Engineer: The binder covers a patch of helices, strands and loops on a contact-dependent growth inhibition system immunity protein from Morganella psychrotolerans.

The target is: MINLNSADNKEFKVAVDFNGDYYYFVTLFDYGLWLPDYTLDPIILTKDAEAIDLGASLKKAFFRSETTDTKSSYIFDHQENKINYEKNTKKIMALGGYKNKKAFFKNMKHCGVRQVNDLITIRPSNHVKLEAWSGECISETDCVTIPASASDEELGHAIIEGFSRCRGRQF

The starting minibinder, our first template, is: MLTKEQKEAYKKAKAFIAIRDGKPVEDFDYIIPHHLLLYYGKLAEKALENDEGFELYIEALEDDGDSDDIDAILEKLEKVVS

Modelled complex:
């Protein structure tokens, strides 16, 4: 619960991805832009995860935002970012048994999950390139909102609903 | 007179430049590997000044391949505008 007697409201963000086989929960950190820390592994669940497991994982990912001291020396160097992105992607693909990026990304859905105060907003996206998602044509009414006090099961159902609203082309 | 495609590319170039410079970007909701945002921003100003460069910049924005395919187009662009 956010204390309204302190400074401005705290904001937390998690990227949740689902490619039909695995869910990936990636905590984001505020560097002026919200970015992952590639030294941290995502929380990974299989497609058979129940709603309660999805909700619990979201809460764990939010908690990492408060408990992880991240340093990202590569934030403004595109070559270093490229190297770290490629290493991380290959690592995650290997863990899931994927041989190439097309197999890994072609069905990937992305939801941006944000908590501000006691409200969680799950924003679906439009899969526009193999490794790119757009918020264009995603309205506020497309988002799923839910209280931060919701149970793990309720949060998990909200995540599933968010993915059902994702759009995209076939790759 | 700019085409619709060119106008959209110009608008995105401004956003990429702002991201490169650590400045806030209004209504920019495009999730791609961060190194590509930085690379687009690195090349944007020169790409807008060079006809061949601008064509390559649009090609990269419109390419529907993986990040390696986009990197390859941006590498060609970098050579043209250097």
């Amino acid at each position: 619960m956010i204390n309204l007697n302190s400074a401005d409201n705290k904001e937390f963000k998690v990227a949740v991805d689902f490619n039909g086989d695995y869910y990936y929960f990636v905590t984001l950190f505020d560097y002026g832009l919200w970015l992952p820390d590639y030294t941290l592994d995502p929380i990974i669940l299989t497609k058979d995860a129940e709603a309660i497991d999805l909700g619990a994982s979201l809460k764990k990912a939010f908690f990492r935002s408060e408990t992880t001291d991240t340093k990202s020396s590569y934030i403004f160097d595109h070559q270093e970012n490229k190297i770290n992105y490629e290493k991380n992607t290959k690592k995650i693909m290997a863990l899931g048994g994927y041989k190439n990026k097309k197999a890994f990304f072609k069905n990937m859905k992305h939801c941006g999950v944000r908590q501000v105060n006691d409200l969680i907003t799950i924003r679906p996206s439009n899969h526009v390139k193999l490794e790119a998602w757009s918020g264009e044509c995603i309205s506020e009414t497309d988002c799923v909102t839910i209280p931060a006090s919701a149970s793990d099961e309720e949060l998990g159902h909200a995540i599933i609903e968010g993915f059902s609203r994702c759009r995209g082309r076939q790759f | 007179m700019l085409t619709k495609e060119q106008k959209e590319a110009y608008k995105k170039a401004k956003a990429f430049i702002a991201i490169r410079d650590g400045k806030p970007v209004e209504d920019f909701d495009y999730i791609i590997p961060h190194h590509l945002l930085l690379y687009y921003g690195k090349l944007a100003e020169k790409a807008l000044e060079n006809d061949e460069g601008f064509e390559l910049y649009i090609e990269a924005l419109e390419d529907d391949g993986d990040s390696d395919d986009i990197d390859a187009i941006l590498e060609k662009l970098e050579k043209v505008v250097s």

Analyst: That surface mixes greasy and aromatic side chains with charged ones and exposed backbone. Every complex here is modeled, so binding outcomes are predictions rather than measurements.

Engineer: What is swapping G22L/I32V in the binder likely to do to binding?

Analyst: Likely diminish it greatly, leaving no reliable pose. Binder G22 has no steady contact, while I32 rests on target A132. Leucine may strain the loop, or valine may fall short.

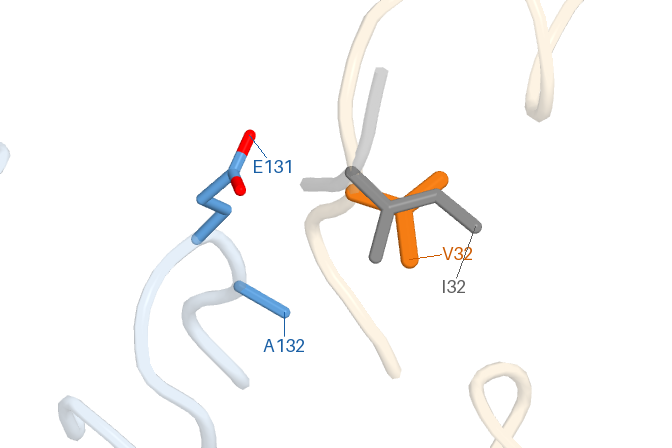
I32V near target E131 and A132, with the old side chain gray, the new one orange and target residues blue. These views use one predicted model apiece and draw its polar contacts as dashes; only those that persist from model to model count as bonds in the text.

Engineer: Does Y30E/I31V raise, lower or preserve binding?

Analyst: Raises it, by prediction, making this the template. V31 keeps isoleucine's packing against target H110 and W133, and the backbone hydrogen bond to W133. Y30 leans on target A132, whereas E30 only grazes W133 and S134. These contacts don't explain the gain.

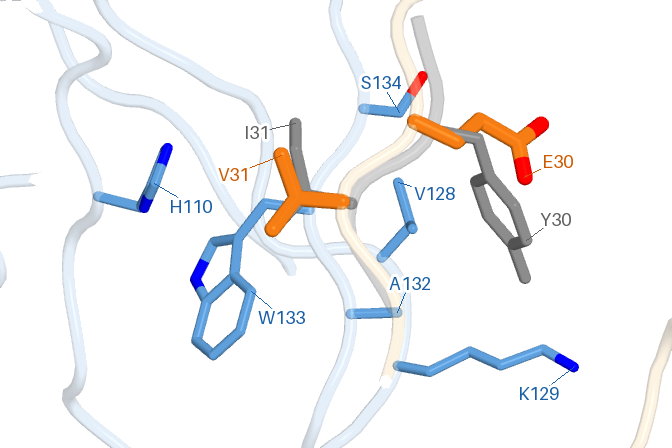
I31V/Y30E with target H110, A132, W133 and S134.

Engineer: Is D68P/D71T an improvement over the template?

Analyst: No, it's predicted to be far worse, with no dependable placement. The aspartates form salt bridges to target K101 and K82, respectively. Both charges go, and proline may also distort the binder's fourth helix.

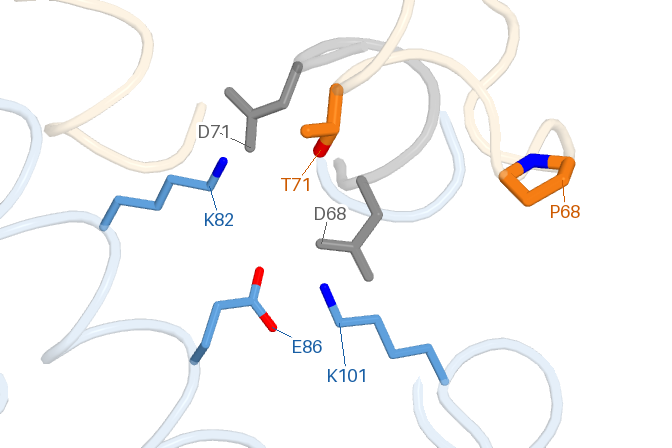
D71T/D68P with target K82, E86 and K101.

Engineer: What should V31M/L38M/I70A/D71E do to binding?

Analyst: Likely weaken it sharply, and the pose becomes uncertain. Binder V31 sits against target H110 and W133, L38 against F76 and H78, I70 brushes K129, and D71 pairs with K82. Flexible methionines might fit less snugly, but no single swap can be blamed.

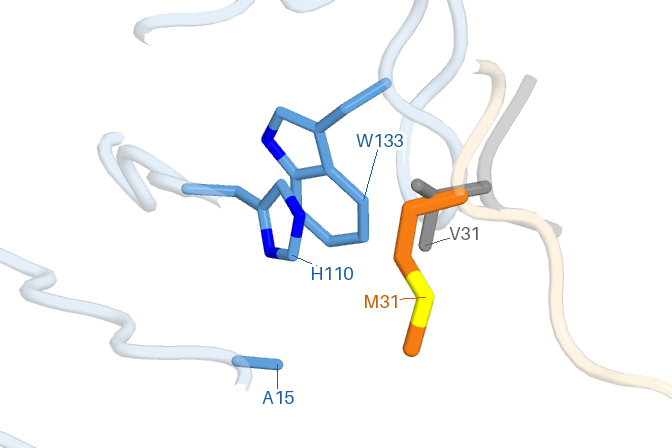
V31M with target H110 and W133.

Engineer: Does I19L/I32L raise, lower or preserve it?

Analyst: Lowers it steeply in the prediction, with no convincing complex. The isoleucines touch target L33 and A132, respectively. Leucine is similarly greasy but branches differently, so shape may be the issue.

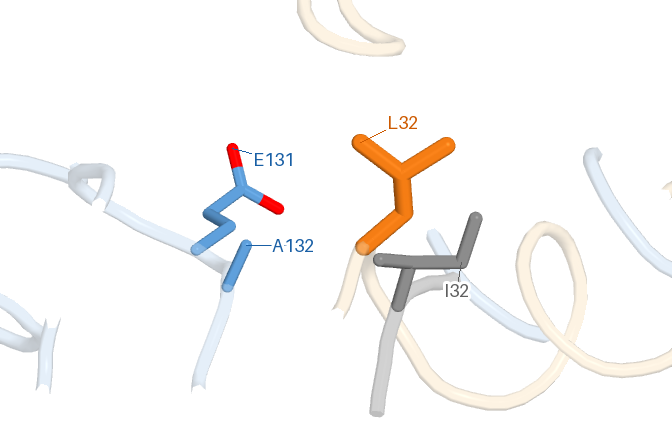
I32L with target E131 and A132.

Engineer: Does V31G/Y39R/S67N/D71E beat the template?

Analyst: No, it's modeled as far worse and finds no settled position. Glycine removes the side chain facing target H110 and W133, a plausible cost. The other swaps alter residues meeting target H78, K101, E131 and K82, so the cause stays open.

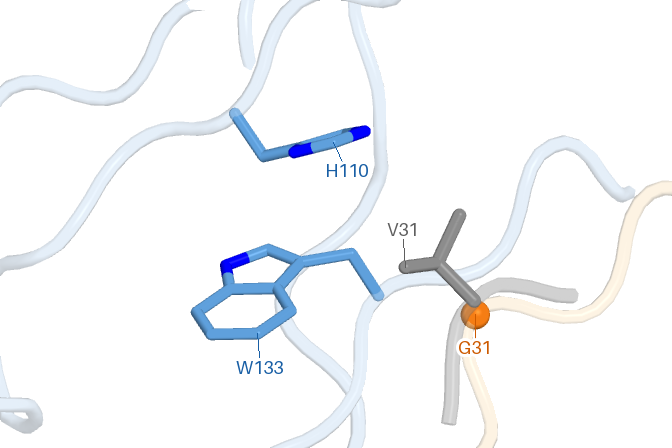
V31G with target H110 and W133.

Engineer: What is E30R/A60R/D68E/D71L likely to do?

Analyst: Likely cut binding severely, with no trustworthy pose. Binder E30 skims target W133 and S134, A60's backbone bonds to K129, and the aspartates pair with K101 and K82. Added positive charge may suit these target lysines poorly.

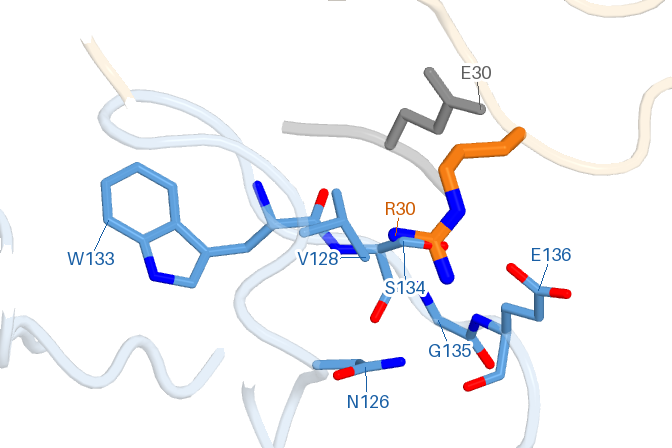
E30R, overlaid on the template's pose, with target W133, S134 and E136.

Engineer: Does V31I/A60L raise, lower or preserve binding?

Analyst: Lowers it heavily, as computed, and the docking is unreliable. Isoleucine already fits against target H110 and W133 in the starting design. Suspicion therefore falls on A60L, which adds bulk where the binder's backbone meets target K129.

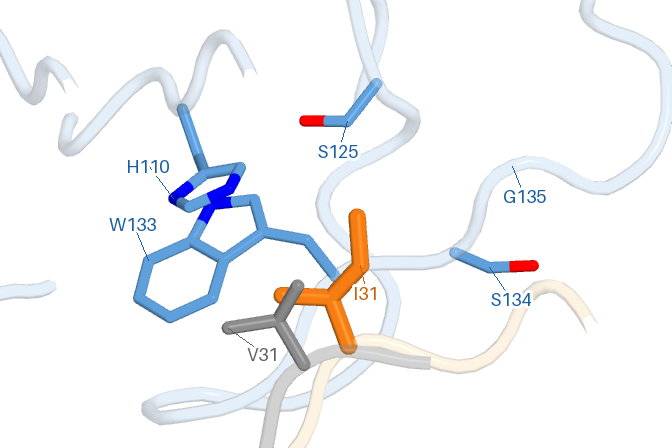
V31I with target H110 and W133.

Engineer: Is E30I/S67K an improvement?

Analyst: No, a large predicted setback, without a credible pose. Binder E30 makes only glancing contact, but S67 hydrogen-bonds to target K101 and E131. A long lysine could crowd that spot and repel K101.

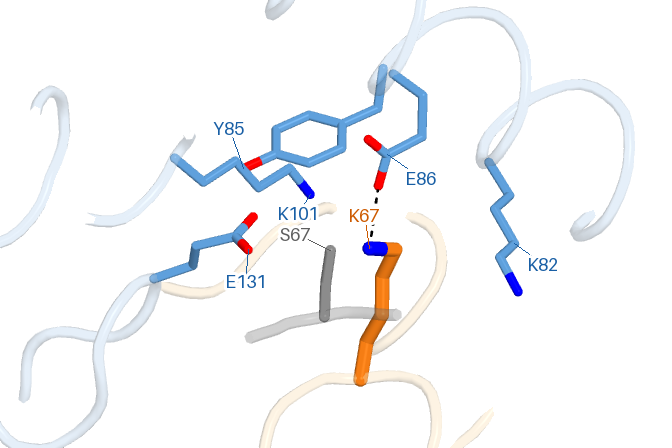
S67K with target K82, K101 and E131.

Engineer: What is D27G/D29N/H34F/Y39K likely to do to binding?

Analyst: Likely enhance it, and this becomes the template. F34 gives up histidine's hydrogen bond to the backbone of target I75, but keeps touching L35, I75 and N81 and adds L33 and F76. A nonpolar ring plausibly suits that greasy patch, though the swap isn't isolated. N29 still bonds to target G135, K39 still lies against H78, and position 27 stays clear. Binder E75 loses its salt bridge to target K82.

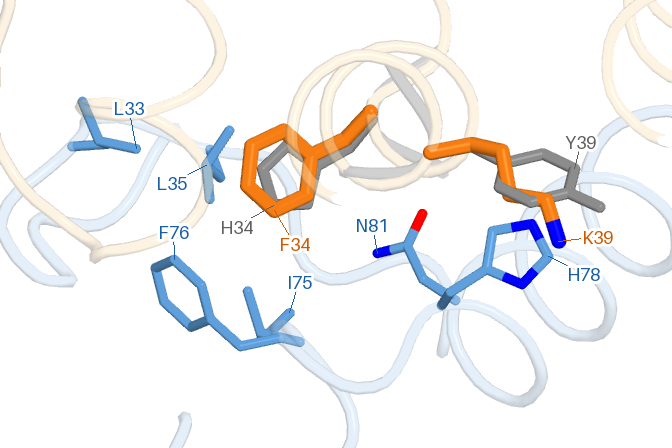
H34F/Y39K with target L33, L35, I75, F76, H78 and N81.

Engineer: Does L38N/D66N raise, lower or preserve binding?

Analyst: Lowers it greatly, the prediction says. Polar N38 keeps target H78 but loses F76, and N66 only brushes target K101, where aspartate nestles. Binder F34 and H35 lose target I75 and N81, respectively. New hydrogen bonds to target S134 and L130 apparently don't compensate.

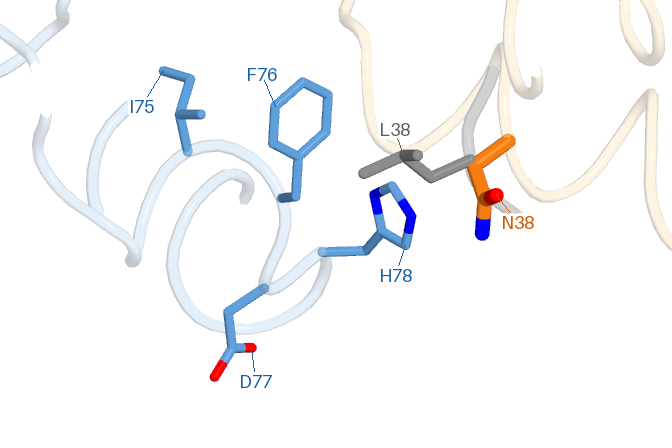
L38N with target F76 and H78.

Engineer: Does K42Y/Y57F improve on the template?

Analyst: No, it's predicted to be on par, so the template stays. Y42 reaches target H78, which lysine doesn't, with no evident benefit. Position 57 has no lasting target contact either way.

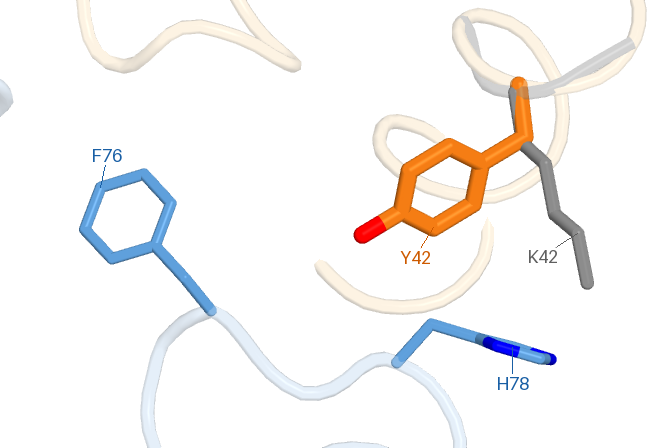
K42Y with target F76 and H78.

Engineer: What should I19L/I32M do to binding?

Analyst: Likely little, and we keep the template. L19 sits more firmly on target L33, while M32 loosens the contact with A132. This hints that I32L drives the earlier I19L/I32L loss, although the template differs.

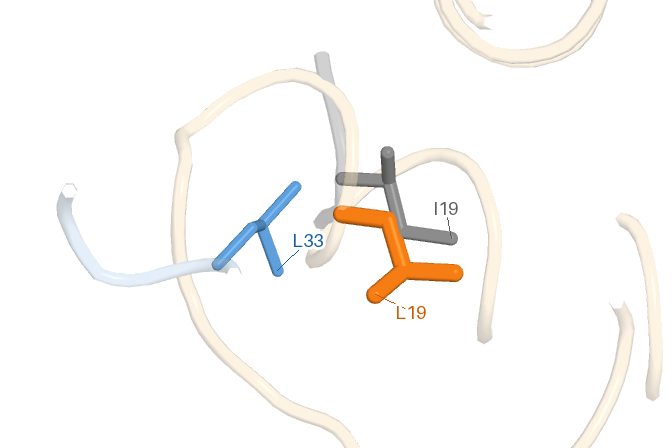
I19L with target L33.

Engineer: Does L37M/K42Y raise, lower or preserve binding?

Analyst: Raises it in the model, giving a new template. Neither position steadily touches the target, before or after, but binder D66 gains a salt bridge to target K101. The effect may be indirect. K42Y brings no gain alongside Y57F, which points to L37M without proving it.

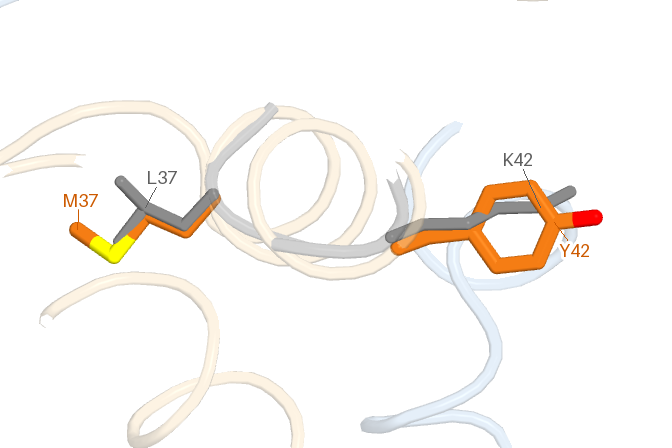
K42Y/L37M, with no target residue close enough to draw.

Engineer: Is N29D/V31I an improvement?

Analyst: No, it's expected to be level, and isn't carried forward. D29 adds a hydrogen bond to the backbone of target G135, and I31 matches valine's contacts with H110 and W133. Both positions keep their backbone pairing, which may matter more.

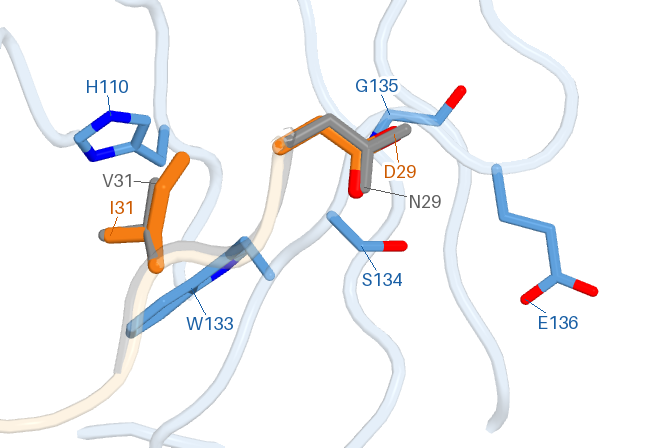
V31I/N29D with target H110, W133 and G135.

Engineer: What is D63S/D71F likely to do?

Analyst: Likely nothing much, so the template stands. S63 retains the backbone hydrogen bond to target K129. F71 lies against target K82 instead of pairing with its charge, suggesting that salt bridge is replaceable here.

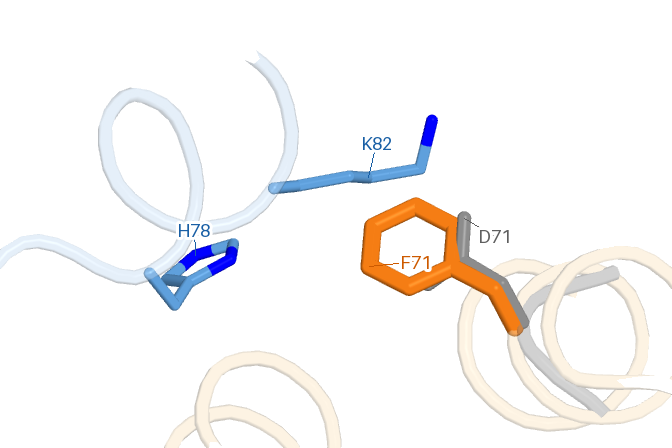
D71F with target H78 and K82.

Engineer: Does F34H/Y40F raise, lower or preserve binding?

Analyst: Lowers it, by prediction. Histidine regains the hydrogen bond to target I75 and still meets L35, but loses the packing with L33, I75, F76 and N81. Position 40 has no steady contact either way, so the lost phenylalanine is the likelier cause.

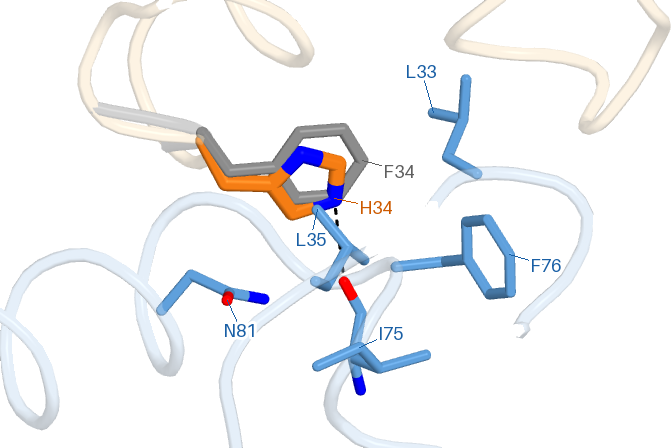
F34H with target L33, L35, I75, F76 and N81.

Engineer: Which design comes out best?

Analyst: The one carrying D27G/D29N/Y30E/I31V/H34F/L37M/Y39K/K42Y. It is predicted to bind far better than the start, with a confidently modeled interface.

Its sequence is: MLTKEQKEAYKKAKAFIAIRDGKPVEGFNEVIPFHLMLKYGYLAEKALENDEGFELYIEALEDDGDSDDIDAILEKLEKVVS

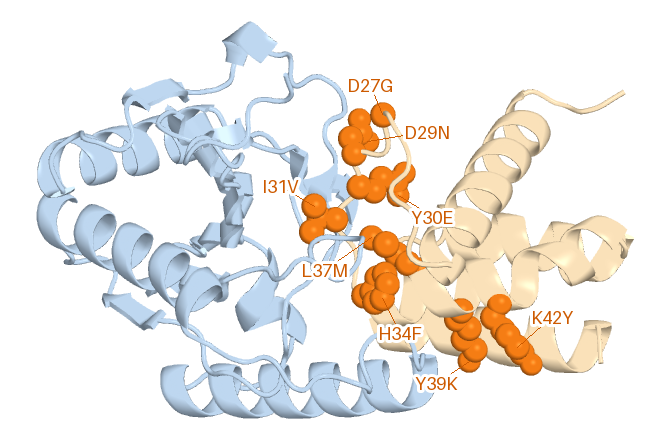
The whole final complex, with the target pale blue, the binder pale orange and changed side chains as orange spheres.

Engineer: So what does this target want from a binder?

Analyst: The predictions favor nonpolar packing beside a backbone-paired loop. Binder F34 covers the greasy patch of target L33, L35, I75 and F76, L38 meets F76 and H78, and H35 lies along the helix from H78 to Y85. Binder positions 29 and 31 pair with the backbone of target G135 and W133, with valine or isoleucine at 31, while I32 rests on A132.

On the polar side, they favor keeping small S67 between target K101 and E131, with acidic D66 and D68 by K101 and D64 by R169. Binder positions 63 and 71 appear more forgiving.

They disfavor polar residues at binder positions 34 and 38, glycine at 31, valine or leucine at 32, bulk at 60 or 67, and proline at 68. Those cautions are inferences, since every step combines swaps.